Design review of an antibody Fv against ZapA

The target was cell division protein ZapA from Cyclobacteriaceae: MDVFEILAELERREEQIEIKLKKILEANLNPFPGERIQKAKLLLKLIYEFKKHIQADEFIQAGMKLRDLEIEGLMILVEKSPSLK

The starting Fv was: VH: EVQLLESGGGLVQPGGSLRLSCAASGFTVSEYAMSWVRQAPGKGLEWVSSIGRVSFLIYYADSVKGRFTISRDNSKNTLYLQMNSLRAEDTAVYYCARASEPKGSRTSPLGVWGQGTTVTVSS VL: QAVLTQPASLSASPGASASLTCTLRSGINVRYNYIYWYQQKPGSPPQYLLRYRSDSDKQQGSGVPSRFSGSKDASANAGILLISGLQSEDEADYYCMIILDYEGVFGGGTKLTVL

Predicted structure:
Amino acid sequence: MDVFEILAELERREEQIEIKLKKILEANLNPFPGERIQKAKLLLKLIYEFKKHIQADEFIQAGMKLRDLEIEGLMILVEKSPSLK
Amino acid sequence: EVQLLESGGGLVQPGGSLRLSCAASGFTVSEYAMSWVRQAPGKGLEWVSSIGRVSFLIYYADSVKGRFTISRDNSKNTLYLQMNSLRAEDTAVYYCARASEPKGSRTSPLGVWGQGTTVTVSS
Amino acid sequence: QAVLTQPASLSASPGASASLTCTLRSGINVRYNYIYWYQQKPGSPPQYLLRYRSDSDKQQGSGVPSRFSGSKDASANAGILLISGLQSEDEADYYCMIILDYEGVFGGGTKLTVL
């Protein structure tokens, strides 16, 4: 995947995470689902940091954030990840 | 059909407070990212604050951070901007704006605008 | 240093084309950013015109004529709004905007005069 394809996929995943967060918060679950909310916030933060690095042409740092996302379980491309330009 | 109507502007002394309201009709305010954008007399547009579809996603311009608070009341379908510690440089027309679409709201343009409410901060 | 820089004014004749530029500060790459464009006429709120990231990733605002289009000049680190077939009604202020990490940033605006 090139950088524009990675950005498009991460933007799609951001939307999905936001939709799930909105549903979780509106459900008023008991006990409060703090772990799920914190995980979602972490994923959103990592996506934000990836995009910030891309916007600054910091591709090594962006690649590190993509790996952090994979460690947290958000996978967009396996085994054939393109070099970030 | 889709409309935004701002109110609550007025004349206030430096250090004072005002709360702006933006009444929404034709859509549910909680399903869209919402923003405040201001324009000082004879000047350009300045983004002030946004609130996401998920209410803890709140952002402020550095110039207003710590003084202004964006919020919304879903039961009244209304967006608010609480402005404290007002300064002369806060004098502007304040616009309420909605993201064009609920989907992709993080990159969505400001597609729906109100007519604005005027805030004047003067001693 | 301003994040977005626009020329203060531009004049062009009816029927001609106008090319409005929006230059990003060093350290922000125009290539990866959507550049949003808004039109504002006196006494009215702004209206969304279009956004452009690439030829495969762009959007025209609802009801905006196709004579308005976006592009980029990568060597100048600038977004471009092209208005072809200029009409007197195109006389307005034009603002570019980017979204940096969910925070909006507007340019200073360009006053377009159609003479």
């Amino acid at each position: 995947m090139d950088v524009f394809e990675i950005l498009a996929e991460l933007e799609r995943r951001e939307e999905q995470i936001e939709i799930k967060l909105k549903k979780i918060l509106e459900a008023n679950l008991n006990p409060f689902p703090g772990e799920r909310i914190q995980k979602a916030k972490l994923l959103l933060k990592l996506i934000y940091e990836f995009k910030k690095h891309i916007q600054a042409d910091e591709f090594i740092q962006a690649g590190m954030k993509l790996r952090d996302l994979e460690i947290e379980g958000l996978m967009i491309l396996v085994e054939k990840s393109p070099s970030l330009k | 059909e889709v409309q935004l109507l701002e109110s609550g502007g007025g004349l206030v002394q430096p250090g004072g407070s005002l709360r702006l309201s933006c009444a929404a009709s034709g859509f549910t305010v909680s399903e869209y990212a919402m923003s405040w954008v201001r324009q000082a007399p004879g000047k350009g547009l300045e983004w002030v604050s946004s609130i996401g579809r998920v209410s803890f996603l709140i952002y402020y311009a550095d110039s207003v951070k710590g003084r202004f608070t964006i919020s919304r009341d879903n039961s009244k379908n209304t967006l608010y901007l609480q402005m404290n510690s007002l300064r002369a440089e806060d004098t502007a027309v304040y616009y309420c704006a909605r993201a064009s679409e609920p989907k992709g709201s993080r990159t969505s343009p400001l597609g729906v605008w109100g007519q604005g409410t005027t805030v004047t901060v003067s001693s | 240093q301003a994040v977005l820089t626009q020329p203060a004014s531009l004049s062009a004749s009816p029927g001609a084309s106008a090319s409005l530029t929006c230059t990003l500060r060093s350290g922000i790459n125009v290539r990866y950013n959507y550049i949003y464009w808004y039109q504002q006429k006196p006494g009215s709120p702004p209206q969304y015109l279009l956004r452009y990231r690439s030829d495969s990733d762009k959007q025209q605002g609802s009801g905006v004529p196709s004579r308005f289009s976006g592009s980029k000049d990568a060597s100048a680190n600038a977004g471009i709004l092209l208005i072809s077939g200029l009409q007197s009604e195109d006389e307005a202020d034009y603002y570019c905007m980017i979204i940096l990490d969910y925070e909006g940033v507007f340019g200073g605006g360009t006053k377009l005069t159609v003479l």

The site was almost entirely helical. It combined an acidic stretch (E11, E14, E15, E18) with a hydrophobic patch around L21 and L25 and another formed by V3, F4, L7, I54 and F59. VH covered the first patch and much of the acidic stretch, while VL covered the second, along with Y48 and Q55. Binder residues are marked VH or VL, unmarked residues are the target's, and numbering runs sequentially along each chain. All structures and binding outcomes were computed predictions, untested by experiment.

Trial 1, VH F56E with VL Y32E, was predicted to be a far weaker binder than the starting Fv, which remained the working design. VH F56 had rested against L21, L25 and K41, and VL Y32 had covered the patch around F4. The variant could not be placed reliably. Carboxylates are costly to bury against hydrophobic surfaces, which probably explained the loss.

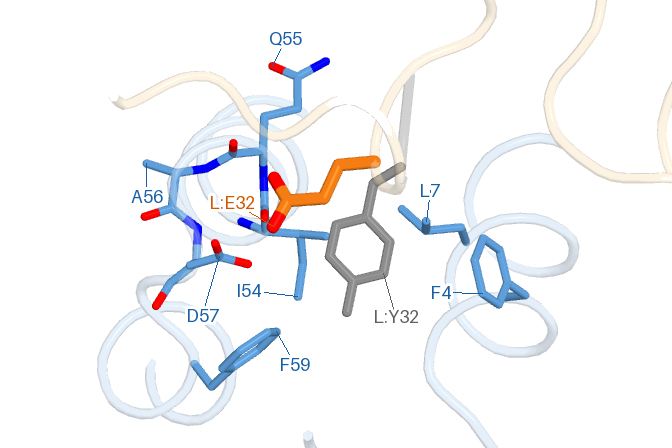
VL Y32E, laid onto the earlier pose near target F4, L7, I54 and F59, with the old side chain gray, the new one orange and target residues blue. Throughout, dashed lines are the polar contacts of just the one model drawn; the discussion ignores those that don't recur across predictions.

With VH L57K/P102N, in trial 2, the Fv was expected to bind about as tightly as before. VH K57 kept the leucine's contact with E18 and added a salt bridge, while VH position 102 only grazed E15 either way. VH V54 and VH F56 shifted off L21, possibly offsetting the new charge pair. Neither change was kept.

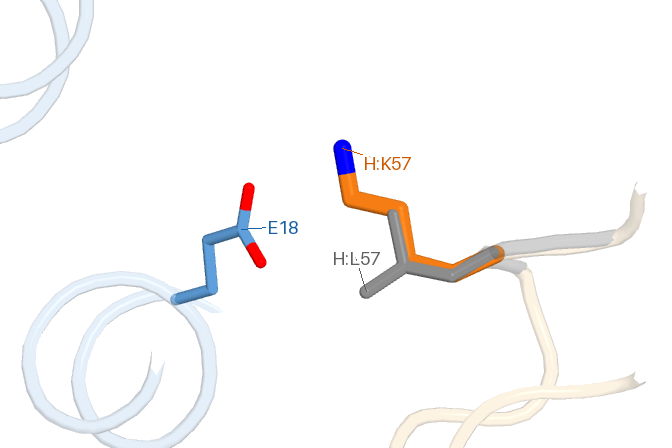
VH L57K beside target E18, with the old binder laid onto the new pose.

Trial 3 set VH F56S with VL Y32N against the working design, and its modelled binding was inferior. No dependable pose emerged. These small polar replacements were uncharged, suggesting that losing the rings from the hydrophobic patches was harmful even without added charge.

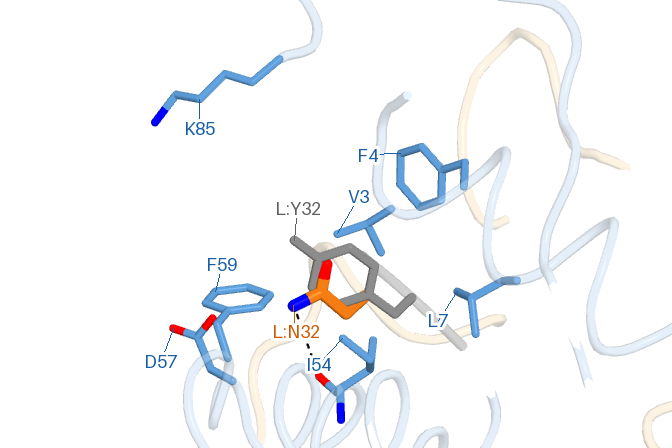
VL Y32N among target V3, F4, L7, I54 and F59.

In trial 4, VL Y32F/N33F roughly preserved predicted binding and was not adopted. VL F32 held the tyrosine's contacts and also reached Q55, so the hydroxyl appeared dispensable. VL F33 still lay against Q55 but gave up the asparagine's hydrogen bond to it.

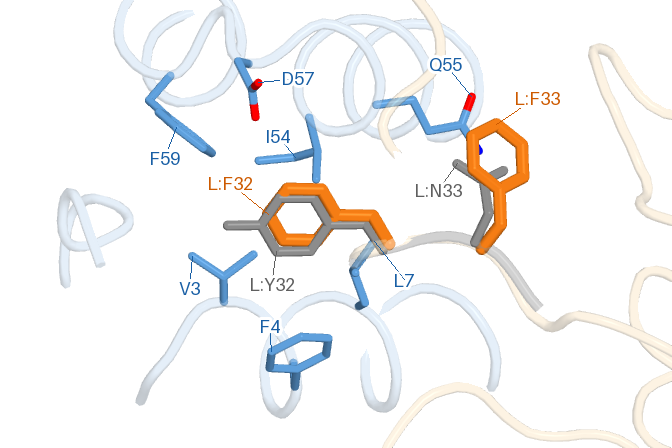
VL Y32F/N33F with target F4, L7, I54, Q55 and F59.

The VL G27I/R53S form in trial 5 performed far worse than the working design in the prediction. VL R53 had lain against F4 and formed a salt bridge with E11, while VL G27 had only skirted Q55 and A56. The variant's placement was uncertain. Serine may have left F4 uncovered, or the branched isoleucine may have strained CDR-L1.

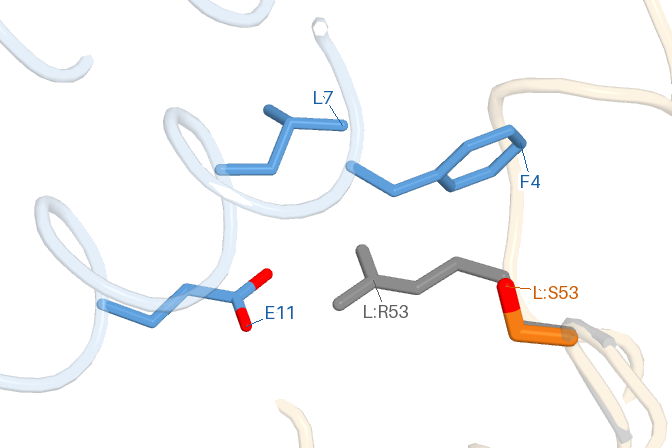
VL R53S, laid onto the earlier pose near target F4, L7 and E11.

Trial 6 compared VH S105V plus VL G27H with the working design and gave a computed tie, so neither was kept. VH S105 had brushed E15 and E18, and valine made no lasting contact. VL H27 stayed as peripheral as the glycine, suggesting that this position could accept a side chain.

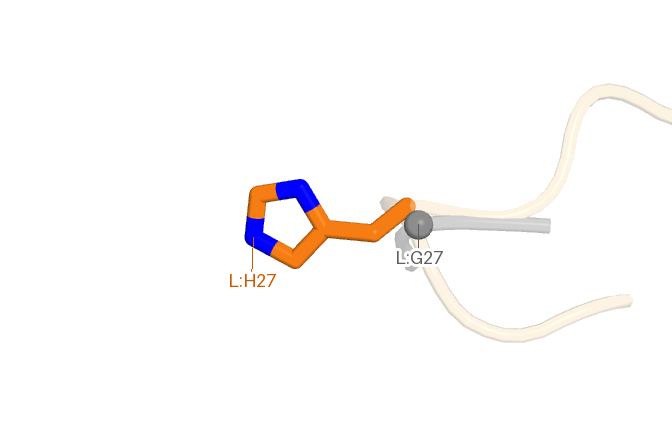
VL G27H, with no target residue near enough to be drawn.

Trial 7, VL R53Y/D101G, was predicted to be about as effective a binder and was also left behind. VL Y53 lost the E11 salt bridge but still covered F4. VL G101 traded contact with Y48 for a backbone hydrogen bond to Q55. New hydrogen bonds from VH T107 to E11 and from the VL I99 backbone to Q55 may have compensated for the losses.

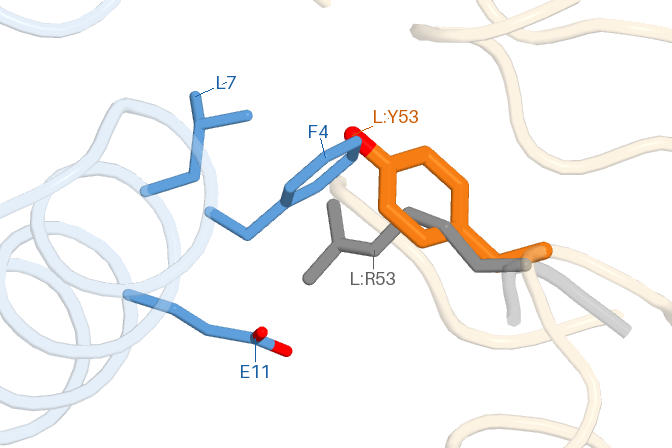
VL R53Y beside target F4, L7 and E11.

With VH T107V and VL Y102G, in trial 8, binding was expected to stay about the same, and the working design stood. Valine lost the threonine's faint contact with E11. Glycine gave up the tyrosine's hydrogen bond to E14 and most of its contact with Y48. Meanwhile VH S105 settled against E18 and the VL I99 backbone bonded to Q55, perhaps making up the difference.

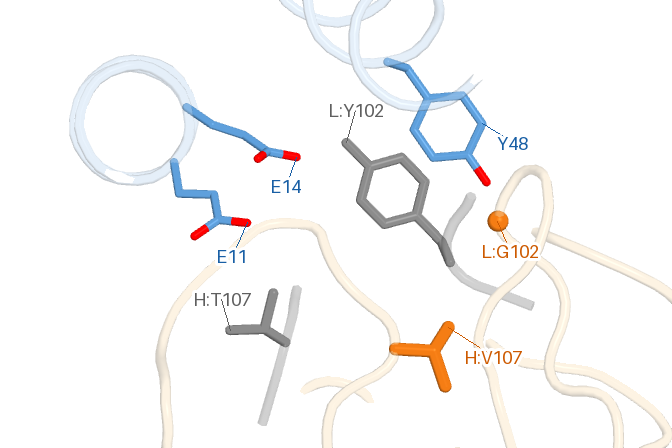
VL Y102G and VH T107V with target E11, E14 and Y48.

Trial 9 introduced VH K103E with VL L100Y, and modelled binding was far superior. Where the leucine had hardly reached Q55, VL Y100 lay against K52 and Q55 and hydrogen-bonded to the latter. VH E103 kept only a trace of the lysine's contact with E15, and VH F56 gained I37. The tyrosine's reach and polar tip offered the likelier explanation, though the changes were not tested separately. This variant became the working design.

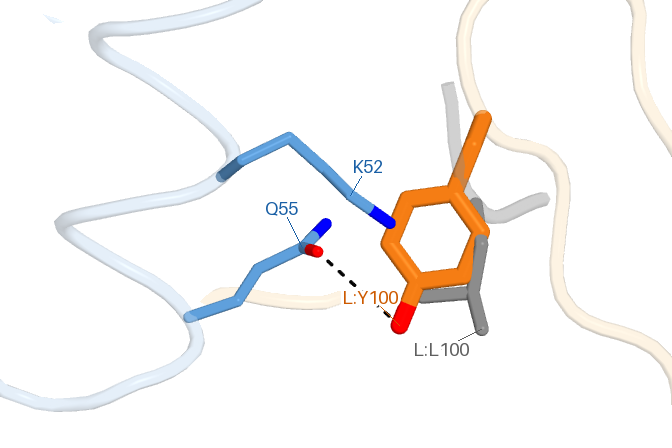
VL L100Y beside target K52 and Q55.

Built into that design in trial 10, VL R53Q/D101S loosened predicted binding. VL Q53 lost the E11 salt bridge and most of the contact with F4. VL S101 still met Y48 and relieved a like-charge approach to E14, but lost the salt bridge that the aspartate made with K51 in this design. VL Y32 also slipped off L7. Lost charge pairs and thinner hydrophobic cover could both have contributed.

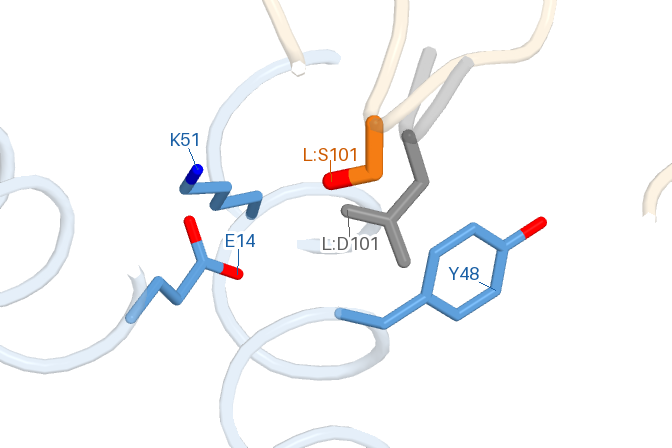
VL D101S with target E14, Y48 and K51.

In trial 11, the form carrying VH V54Q and VL N29T was computed to perform far worse than the working design. VH V54 had fitted against E18, L21 and K22. Glutamine bonded to the E18 backbone but left L21, and nearby VH S30, R53 and F56 lost their links to K22, E18 and I37, respectively. VL T29 retained the backbone bond to Q55 but not the hydrogen bond to D57. Either site could have been responsible.

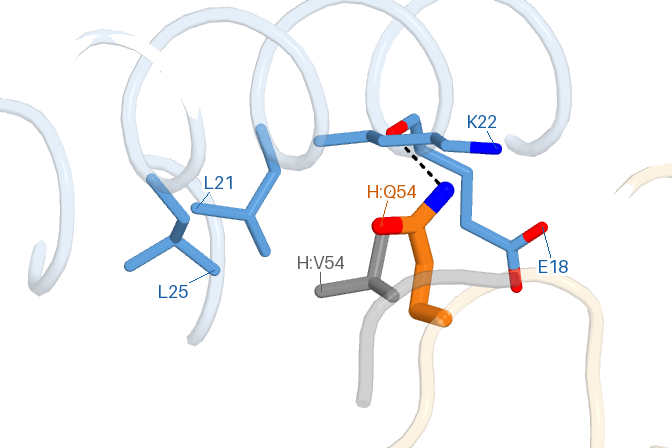
VH V54Q among target E18, L21, K22 and L25.

Trial 12 matched VH V54Y plus VL Y102N against the working design, which held a large predicted advantage. VH Y54 met I19 instead of L21, and the same neighbouring links disappeared as with glutamine, suggesting that larger side chains displaced this part of VH. VL N102 touched Y48 but lost the hydrogen bond and packing that the tyrosine by then made with E18.

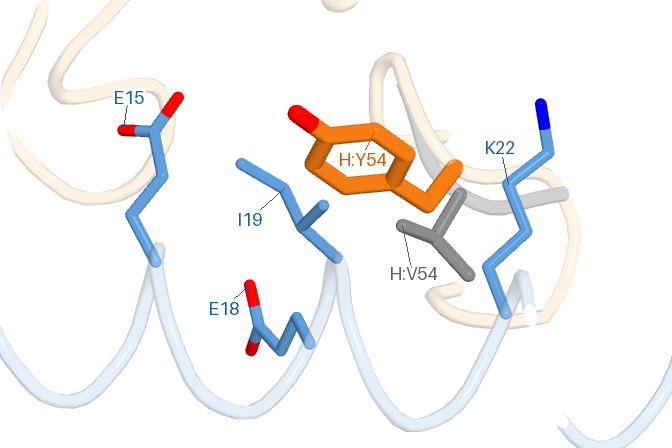
VH V54Y near target E15, E18, I19 and K22, with the old binder laid onto the new pose.

Trial 13, VL R53E/Y100W, was predicted to be a far weaker binder. With no trustworthy pose, the reasons could only be inferred. Glutamate would have faced the like charge of E11, formerly the arginine's partner, and tryptophan would have brought a bulkier ring without a hydroxyl to K52 and Q55.

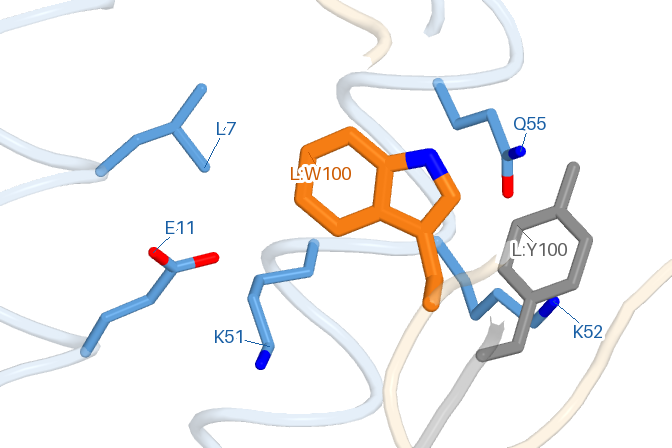
VL Y100W with target K51, K52 and Q55.

With VH E103R and VL Y100I, in trial 14, the Fv was expected to bind far less tightly. VH R103 stayed as marginal to E15 as the glutamate had been, whereas VL I100 lost the tyrosine's hold on K52 and Q55. The salt bridge from VH R53 to E18 also went. This again pointed to the tyrosine, although an effect of charge at VH position 103 could not be excluded.

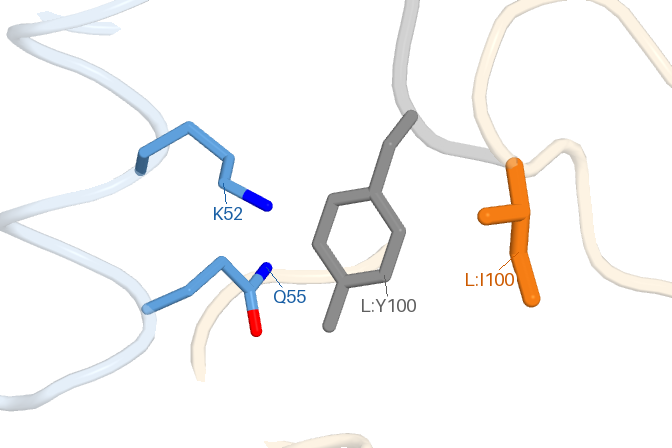
VL Y100I beside target K52 and Q55.

Trial 15 set VH R106S with VL N33F against the working design, and its modelled binding was superior, so both changes were kept. The arginine had lain against E14 and paired with E18. VH S106 instead hydrogen-bonded to E14 and K51, and backbone bonds formed from VH S106 to E14 and from VH S105 to E14 and E18. VH R53 and VH G104 lost their bonds to E15, as did VH S30 to K22. VL F33 kept contact with Q55 without the hydrogen bond, as in trial 4. The smaller serine plausibly let CDR-H3 settle closer to the helix, but its contribution was not isolated.

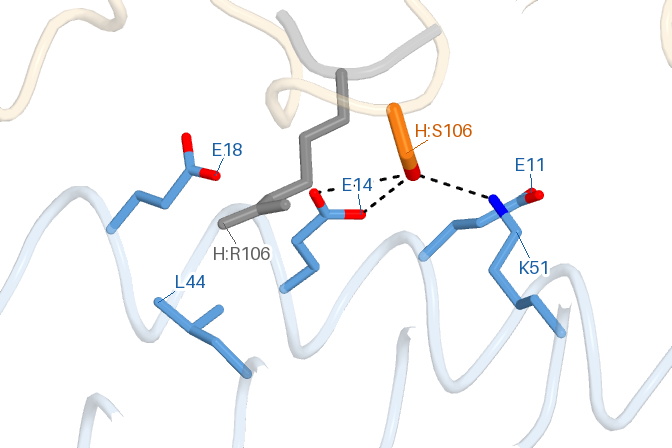
VH R106S among target E11, E14, E18, L44 and K51.

The best design overall carried VH K103E/R106S and VL N33F/L100Y, and was predicted to bind far better than the start, with a confidently modelled interface: VH: EVQLLESGGGLVQPGGSLRLSCAASGFTVSEYAMSWVRQAPGKGLEWVSSIGRVSFLIYYADSVKGRFTISRDNSKNTLYLQMNSLRAEDTAVYYCARASEPEGSSTSPLGVWGQGTTVTVSS VL: QAVLTQPASLSASPGASASLTCTLRSGINVRYFYIYWYQQKPGSPPQYLLRYRSDSDKQQGSGVPSRFSGSKDASANAGILLISGLQSEDEADYYCMIIYDYEGVFGGGTKLTVL

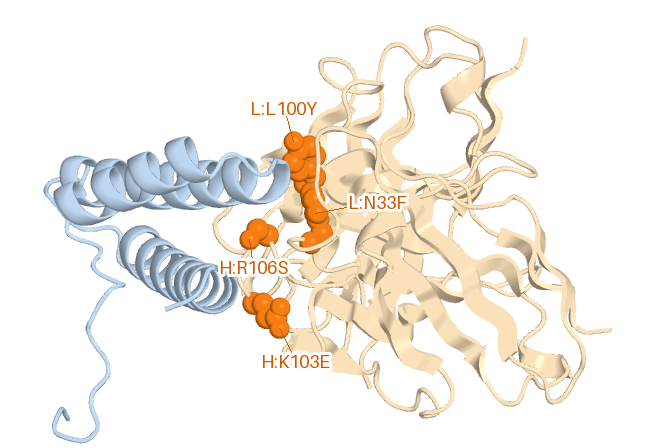
The final complex, with the target pale blue, the binder pale orange and side chains that differ from the start as orange spheres.

Taken together, the predictions favored an aromatic ring on each hydrophobic patch: VH F56 against L21, L25 and I37, and tyrosine or phenylalanine at VL position 32 against F4, L7 and F59. They favored compact VH V54 beside L21, VL N29 bonded to Q55 and D57, and VL Y100 reaching K52. VL position 53 appeared to need a side chain that covered F4, such as arginine or tyrosine. Along the acidic stretch, hydrogen bonds from VH S105 and VH S106 served well, while added positive charge brought no evident gain. Because changes came in pairs, these preferences remained inferences. The choices to avoid were acidic or small polar replacements for VH F56 and VL Y32, larger residues at VH position 54, serine, glutamine or glutamate at VL position 53, and isoleucine or tryptophan in place of VL Y100.